Target, an ABC transporter ATP-binding protein: MTAPAVRLDAVTKVYGSGENRVTALQEVGVDLATGTFTAVMGPSGSGKSTFLHCAAGLDRPTSGSVRLGDTELSSLSDNELTVVRRDRIGFVFQAYNLLSSLTVEDNVSLPLRLAGREIDRDWIARVAGSVGLGEHLRRRPAQLSGGQQQRVAIARALVTQPDAVFADEPTGALDTRTGRQVLELLRRIVDDSGQTVIMVTHDPVAASFADRVLFLADGRLTGVMEAPTAELVADRMTKLGAW

Starting binder, a nanobody: QVQLVESGGGLVQAGGSLRLSCAVSGRTSSITEAGWFRQAPGKEREFVATIGWRIALPLYADSVKGRFTISRDTAKNMVFLQMNSLKIEDTALYYCAVRVRSSGSSGYPPGSPYYWGQGTQVTVSS

This is the structural model for those sequences.
């Protein structure tokens, strides 16, 4: 049996204290299989961003455990967790978070430099080429469209060859055509490379690119949809969103 | 940490094809790169092809580009080299190799060393 890329076991996340306590996740348990594309959806306030941040080691659960492969993230020191995030986790933000003073090549290679690893220029060029930026290595973010900037962010997330890529609304700032190209790219890195992708989205069309959709409500997993379609996802979200 | 076992070598006539396989076992979750190298008698070991483990982006030596195809199956922990249009100068002992990610990446030397198999002989006859 292949171990899951990410495992959440009884994950609870609470913010605040006393009378102002908010429980964002309640006993969330799920295995995210290696080589799959999983979308996470739910109404506003359902905990989907908290889910993603806990699963990616950006935020610690209050209780329960998160494992990346055979590594228990919940037991790591802050320094150890930083090393795991740097080396083994790719993260794609809606707002790109590129360094404006760096070229495409230098933005993409940054995670390797921060890890103290030797820079293989052929590898950087291959990764940038795989996201359609082979002719743009010398460009800076200000010279790129939003879609191109997101492709740089994806290349940056891939360059360390992470165990999993986590994407928070990766097409939320893009028009429909450009967003579709980004989703096709994410689909392709799963299909062609066997990479693992977890994406939070509110868009049923975006979710339909995944192998399955996890539905959150009130901090709990309420269902799973295999082989999603935009129509089925939209129907499910209407029922959840009525509250 | 990882062990590699090559197979599929043999004798083949020029213009023919062979497919090499490499089974990888042990701590395979840390593999970042797989490759094939070869060593002809009296020569240094030379690069043939490499591929990213998590991101399947191949790179080939100029001498084999267009004739050889590297691939891998991460679910089965296998590395392959499809060799077509074989030439006499392709005769060599072929080695499978992988690189792994070290734990605690800070302060380790640049470039992880390869783990090597024992090799499989490919002999191309006229």
């Amino acid at each position: 049996m292949t171990a899951p890329a990410v495992r959440l076991d009884a994950v609870t996340k609470v913010y605040g204290s006393g009378e102002n306590r908010v429980t964002a996740l309640q006993e969330v348990g799920v295995d995210l299989a290696t080589g799959t594309f999983t979308a996470v959806m739910g109404p506003s306030g359902s905990g989907k961003s908290t889910f993603l941040h806990c699963a990616a080691g950006l935020d610690r659960p209050t209780s329960g455990s998160v494992r990346l492969g055979d590594t228990e993230l919940s037991s790591l020191s802050d320094n150890e967790l930083t090393v795991v995030r740097r080396d083994r986790i790719g993260f794609v933000f809606q707002a790109y978070n590129l360094l404006s003073s760096l070229t495409v090549e230098d933005n993409v290679s940054l995670p390797l430099r921060l890890a103290g690893r030797e820079i293989d220029r052929d590898w950087i060029a291959r990764v940038a080429g795989s996201v359609g930026l082979g002719e743009h290595l010398r460009r800076r973010p200000a010279q790129l469209s939003g879609g191109q900037q997101q492709r740089v962010a994806i290349a940056r997330a891939l360059v360390t060859q992470p165990d999993a890529v986590f994407a928070d609304e990766p097409t939320g700032a893009l028009d429909t055509r450009t967003g579709r190209q980004v989703l096709e790219l994410l689909r392709r890195i799963v299909d062609d490379s066997g990479q693992t992708v977890i994406m939070v989205t509110h868009d049923p069309v975006a979710a339909s690119f995944a192998d399955r959709v996890l539905f959150l409500a009130d901090g709990r997993l309420t269902g799973v949809m295999e082989a999603p379609t935009a129509e089925l996802v939209a129907d499910r979200m209407t029922k959840l969103g009525a509250w | 940490q990882v062990q590699l076992v090559e197979s599929g070598g043999g004798l083949v006539q020029a213009g023919g094809s062979l497919r090499l396989s490499c089974a990888v076992s042990g701590r395979t979750s840390s593999i970042t790169e797989a490759g094939w190298f070869r060593q002809a008698p009296g020569k240094e070991r030379e690069f043939v092809a490499t591929i990213g483990w998590r991101i399947a982006l191949p790179l080939y030596a100029d001498s084999v580009k267009g004739r050889f195809t590297i691939s891998r199956d991460t679910a089965k922990n296998m590395v392959f080299l499809q060799m077509n249009s074989l030439k006499i100068e392709d005769t060599a002992l072929y080695y499978c190799a992988v690189r792994v990610r070290s734990s605690g990446s800070s302060g380790y030397p640049p470039g992880s060393p390869y783990y090597w198999g024992q090799g499989t002989q490919v002999t191309v006859s006229s």

Residues are numbered sequentially along each chain, without an antibody numbering scheme. The starting binder lays CDR2 against a largely helical patch of the target, comprising W123, R126, V127, S130, L158 and S193, and against the loop carrying Q161 and D163. CDR3 reaches target R88, R117 and E118. All structures and outcomes here are computed, and none has experimental confirmation. Each round makes replacements in the working design, the best binder so far.

## Round 1: L57F and P58N

Versus the working design, L57F with P58N is predicted to bind far worse. In CDR2, L57 packs against target W123, R126, V127 and S130, while P58 only grazes R126. The variant has no reliable pose. A rigid ring may not fit the leucine's space, or losing proline may loosen the loop.

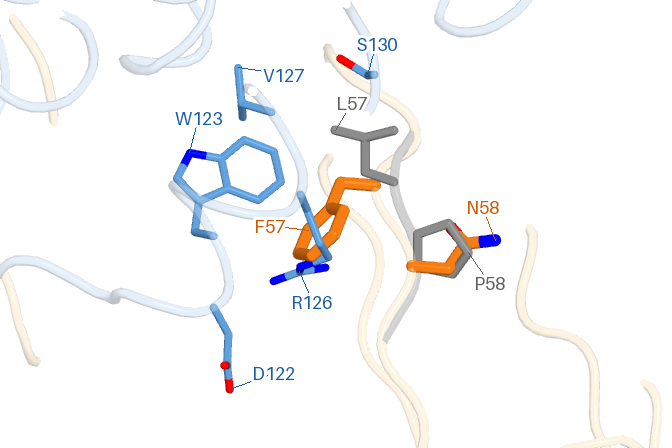
L57F and P58N overlaid near target W123, R126 and V127, with old side chains gray, new ones orange and target residues blue. These views use one predicted model apiece and draw its polar contacts as dashes; the discussion ignores those that don't recur across predictions.

## Round 2: G52E and P58R

G52E with P58R gives a large loss in predicted affinity. Both CDR2 positions lie at the edge of contact, G52 by target W123 and Q161, and P58 by target R126. No dependable pose emerges. Glutamate may crowd the glycine's space, and arginine could repel R126.

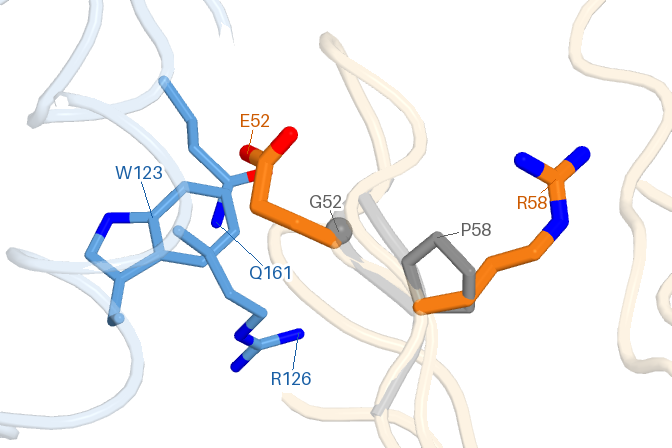
G52E and P58R overlaid near target W123, R126 and Q161.

## Round 3: G52I and L59F

G52I with L59F pushes predicted binding sharply downward. L59 in CDR2 normally rests against target R126, but this variant cannot be placed with confidence. Both replacements add bulk, so crowding is plausible at either position.

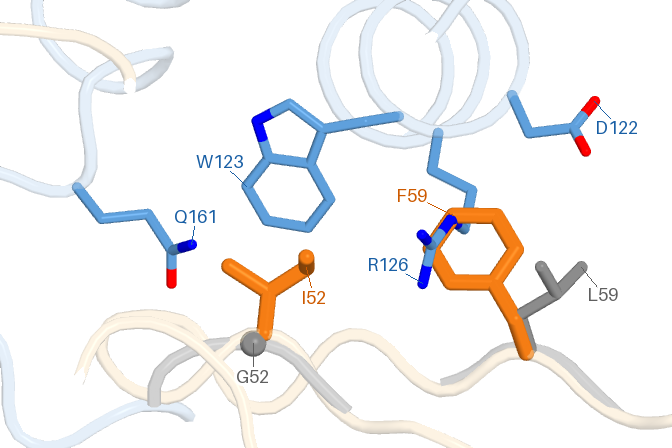
G52I and L59F overlaid near target W123, R126 and Q161.

## Round 4: L57Y and S105P

The predicted verdict on L57Y with S105P is much weaker binding. S105 in CDR3 only brushes target V83, R86 and D87, and the variant's pose is uncertain. A second aromatic at binder position 57 suggests that its site suits leucine better, although proline could also distort CDR3.

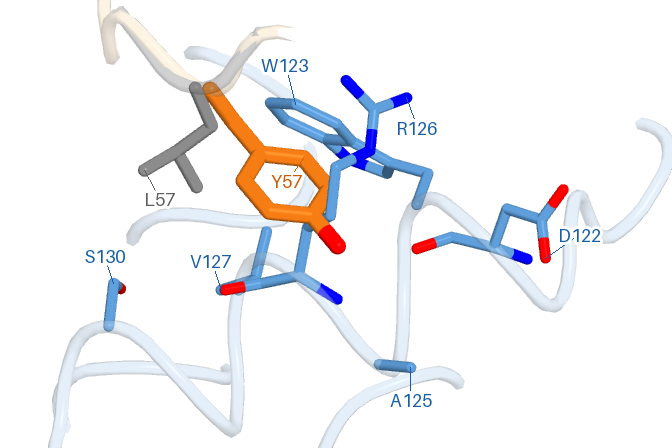
L57Y overlaid near target W123, R126, V127 and S130.

## Round 5: R101D and G104T

With R101D and G104T in CDR3, predicted affinity decreases. R101 forms a salt bridge with target D163 and a hydrogen bond to the Q161 backbone, despite lying against the like-charged R88. G104 skims target V83. With no reliable pose, the cause is open: aspartate may repel nearby acids, or branched threonine may restrict the loop.

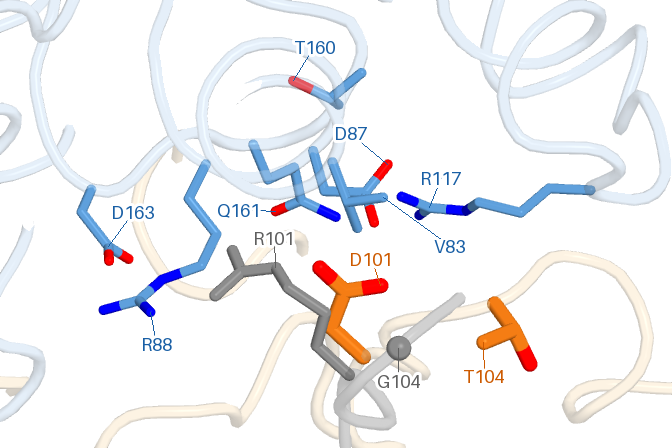
R101D and G104T overlaid near target V83, R88, Q161 and D163.

## Round 6: I55L

Versus the working design, I55L in CDR2 is predicted to bind better. Leucine keeps isoleucine's packing on target W123, L158 and Q161, reaches V127, and adds a backbone hydrogen bond with Q161. Branching one carbon farther from the main chain probably lets it settle better into this hydrophobic patch. I55L joins the working design.

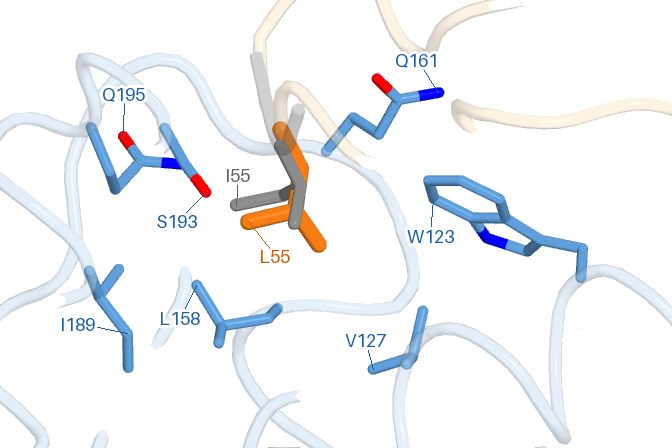
I55L among target W123, V127, L158 and Q161.

## Round 7: Y108D and P110Y

Y108D with P110Y leaves predicted affinity about level. In CDR3 of the working design, Y108 has no steady contact, and aspartate only grazes target G116, R117 and E118. Tyrosine loses P110's packing on target E118, while binder R101 gains packing on target D87. These small shifts may cancel, and neither replacement is kept.

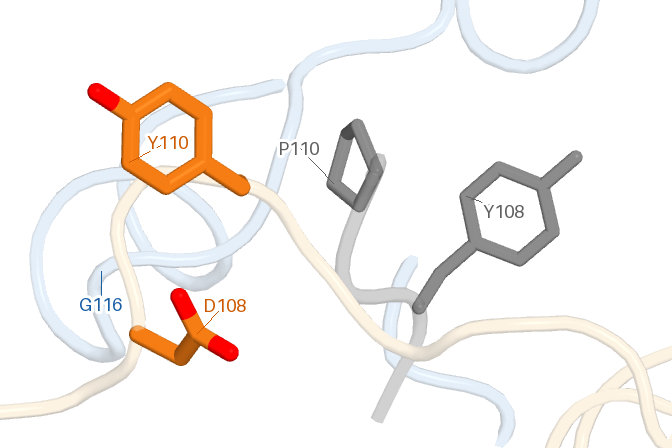
Y108D and P110Y, with the old binder overlaid, near target G116.

## Round 8: R54K and S112D

R54K with S112D barely moves predicted binding. In CDR2, lysine preserves arginine's contacts with target Q161 and its salt bridge to D163, suggesting that either positive side chain serves. In CDR3, previously unengaged position 112 gains a salt bridge to target R117, with no net benefit. The working design stays as it is.

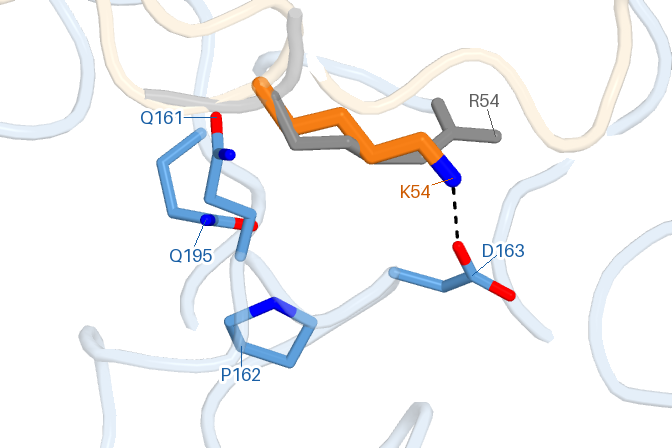
R54K beside target Q161 and D163.

## Round 9: P58E

For P58E, the predicted verdict is weaker binding. Glutamate, like proline, only brushes target R126 and forms no salt bridge, so the contacts do not explain the loss. Proline may hold CDR2 in shape, which would also fit rounds 1 and 2.

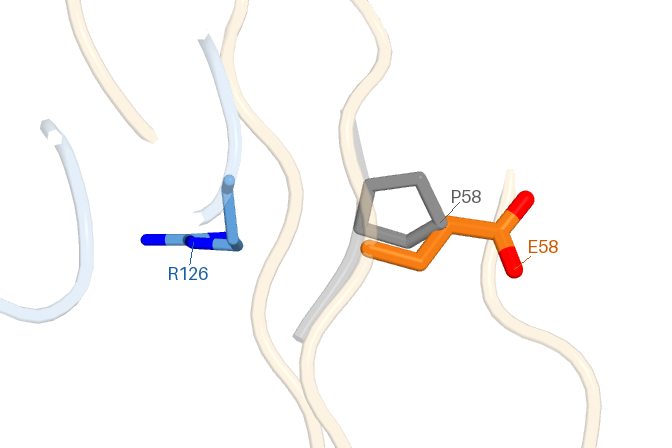
P58E beside target R126.

## Round 10: R101Y and P109G

With R101Y and P109G in CDR3, predicted affinity increases. Position 101 trades its hydrogen bond to the target Q161 backbone for packing on R117, an arginine whose flat end suits an aromatic neighbour. Where P109 only grazed R117, glycine makes a main-chain hydrogen bond with target I119, perhaps helped by its flexibility and free NH.

Elsewhere, binder E33 gains a salt bridge to target R126 but sits near the like-charged D120, and binder A56 pairs backbones with target S193. Binder L55 loses target V127, and framework R72 loses its bond to S193. The credit cannot be divided, and both replacements are carried forward.

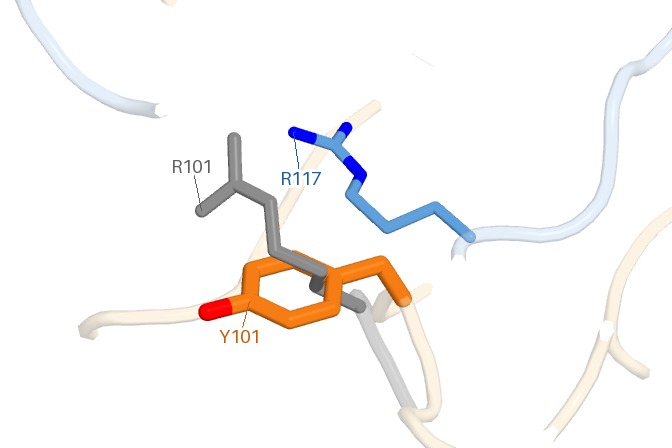
R101Y, with the old binder overlaid, beside target R117.

## Round 11: S103Y and G104S

Versus the working design, S103Y with G104S is predicted to bind about equally well. In CDR3, tyrosine turns a glancing contact into packing on target G116 and R117. Serine keeps G104's main-chain bond to G116 and adds packing on target E118. Binder S102 gains a hydrogen bond to E118, but binder S105 leaves that residue and A56 loses a bond to target S193. The exchange appears even, and neither replacement is kept.

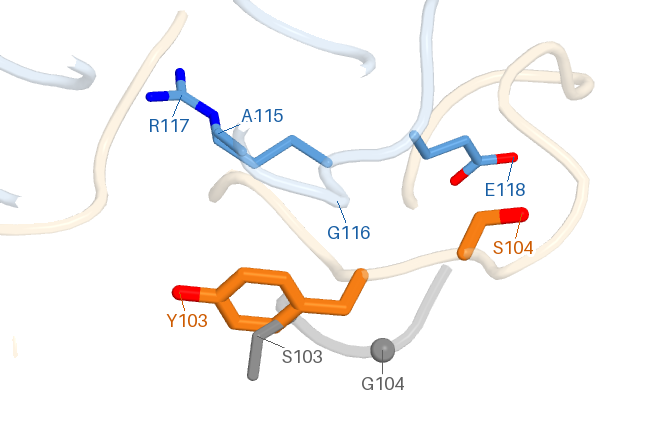
S103Y and G104S beside target G116, R117 and E118.

## Round 12: S103Y

S103Y alone gives roughly unchanged predicted affinity. The ring packs on target R117, where serine only skimmed G116. That contact seems insufficient by itself, and the working design is unchanged.

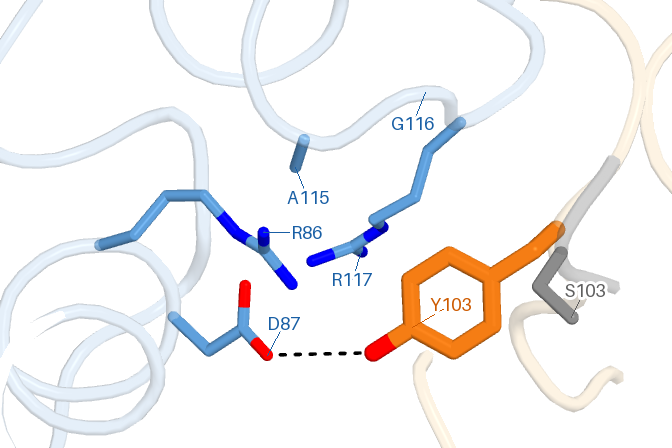
S103Y near target D87, G116 and R117.

## Round 13: G104L and Y108L

G104L with Y108L drives predicted binding steeply downward. In the current working design, Y108 packs on target E105, I119 and R121 and hydrogen-bonds to D106 and S109, while G104 pairs with the target G116 backbone. Neither leucine holds a steady contact. Binder G107, S105 and A56 also lose interactions with target I119, E118 and S193, respectively. Losing tyrosine's ring and hydroxyl, adding bulk at 104, or both, may dislodge CDR3.

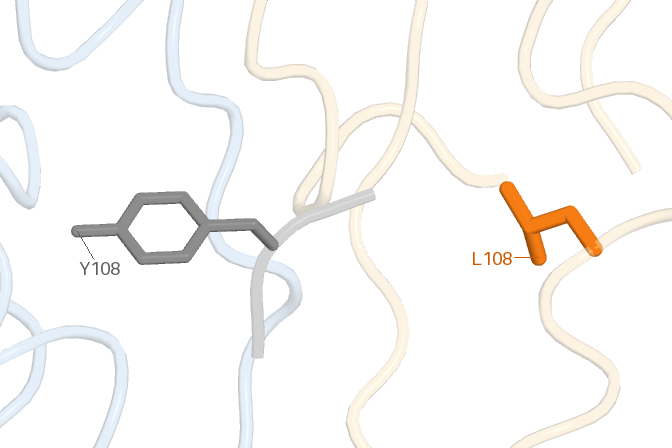
Y108L, with the old binder overlaid and no target residue close enough to draw.

## Round 14: W53T and A56L

The predicted verdict on W53T with A56L is much weaker binding. In CDR2, W53 makes a backbone hydrogen bond with target Q161, and A56 both packs and bonds against target S193. The variant finds no trustworthy pose. Tryptophan may support the loop's shape, and leucine may be too large for the close approach to S193.

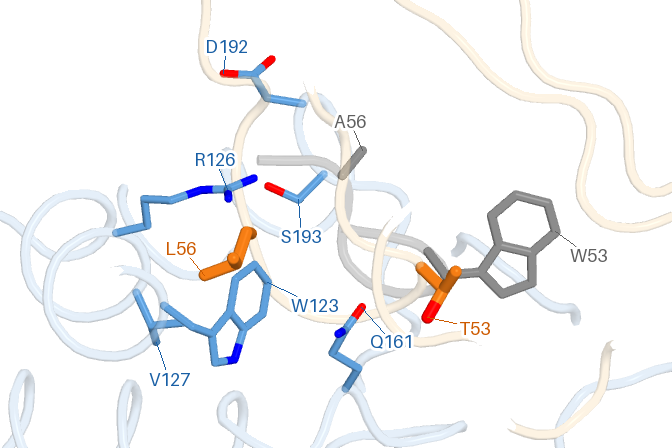
W53T and A56L overlaid near target W123, Q161 and S193.

## Round 15: G52N and Y101W

With G52N and Y101W, predicted affinity decreases greatly. G52 lies just off target W123, R126 and Q161, Y101 packs on target R117, and the variant's placement is uncertain. Acidic, hydrophobic and neutral polar replacements of G52 have all accompanied large losses, suggesting little room there, although the larger ring at 101 could contribute.

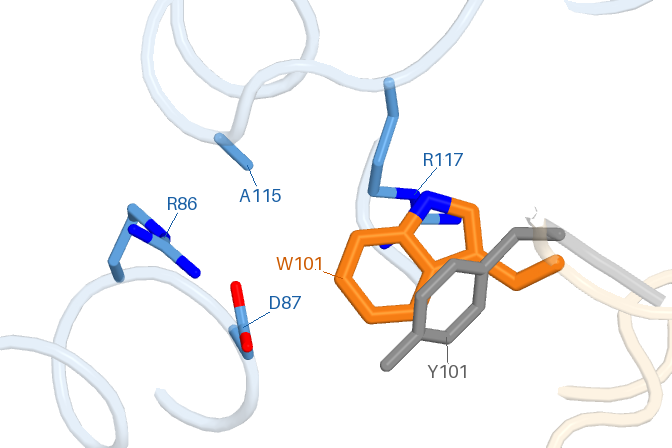
Y101W overlaid near target D87 and R117.

## Round 16: E33I

Versus the working design, E33I in CDR1 is predicted to bind about as well. It gives up the salt bridge to target R126, removes the like charge near D120, and adds hydrophobic packing on W123. These effects plausibly balance, and the replacement is not adopted in this round.

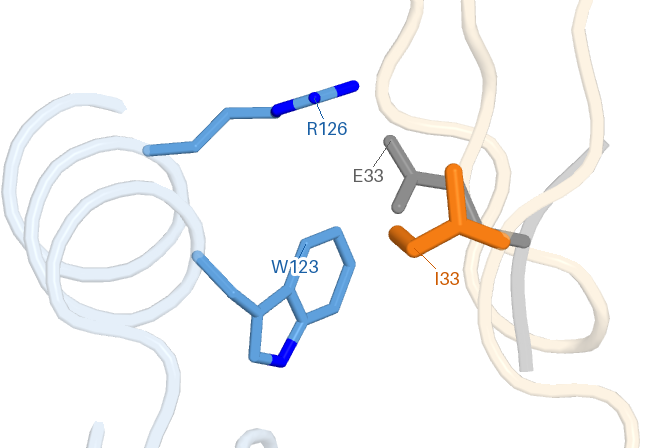
E33I beside target W123 and R126.

## Round 17: E33I and S103Y

E33I with S103Y gives a gain in predicted affinity. I33 again swaps glutamate's charged interactions for packing on target W123. Y103 packs on target R117 and now also packs and hydrogen-bonds with D87. Binder S105 gains contact with R117, while A56 loses one bond to target S193. Each replacement is about neutral alone, so the benefit appears to need both, perhaps through a small shift that brings tyrosine to D87. Both are kept.

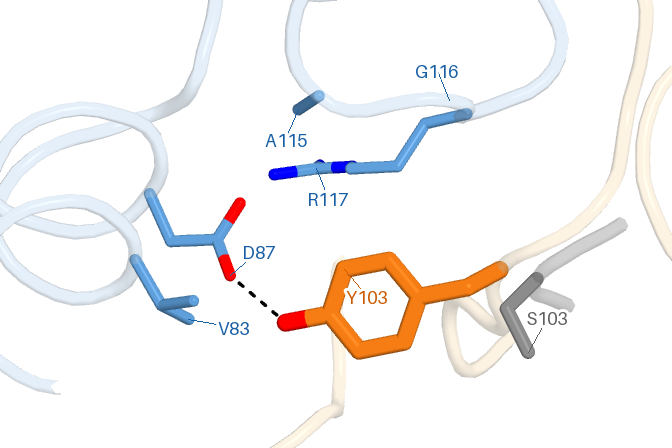
S103Y near target D87, G116 and R117.

## What the predictions favor

The best design overall comes from round 17 and carries E33I, I55L, R101Y, S103Y and P109G. It has a confidently modelled interface and is predicted to bind far better than the start.

Final binder: QVQLVESGGGLVQAGGSLRLSCAVSGRTSSITIAGWFRQAPGKEREFVATIGWRLALPLYADSVKGRFTISRDTAKNMVFLQMNSLKIEDTALYYCAVRVYSYGSSGYGPGSPYYWGQGTQVTVSS

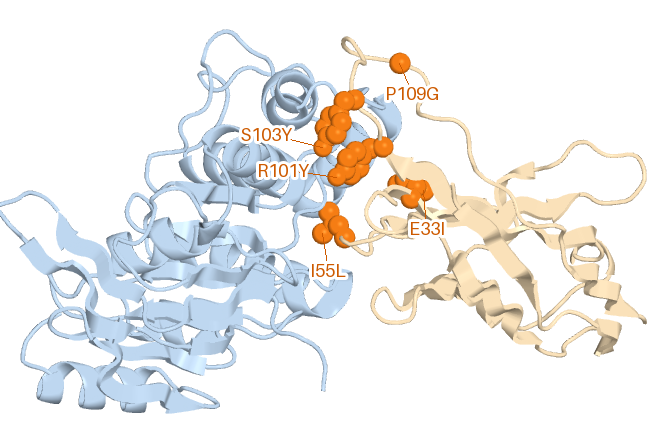
The final complex, with the target pale blue, the binder pale orange and side chains that differ from the start as orange spheres.

The predictions favor aliphatic side chains around target W123: binder L55, L57 and I33, with L59 on neighbouring R126. Binder T32, W53, R54 and L55 make backbone hydrogen bonds with target Q161, and either arginine or lysine at 54 pairs with target D163. Small A56 fits against target S193.

In CDR3, they favor tyrosines at 101 and 103 against target R117, with Y103 also reaching D87. Binder G104, S105, G107 and G109 bond through their backbones to target G116 and I119, and binder R99 pairs with target D120. In this arrangement, Y108 supplies a ring and hydroxyl near target D106, S109 and R121.

The clearest thing to avoid is replacing binder P58. Paired replacements also caution against any side chain at 52, aromatics at 57 or 59, bulk at 56 or 104, shrinking W53, aspartate or tryptophan at 101, and removing Y108 once it is engaged.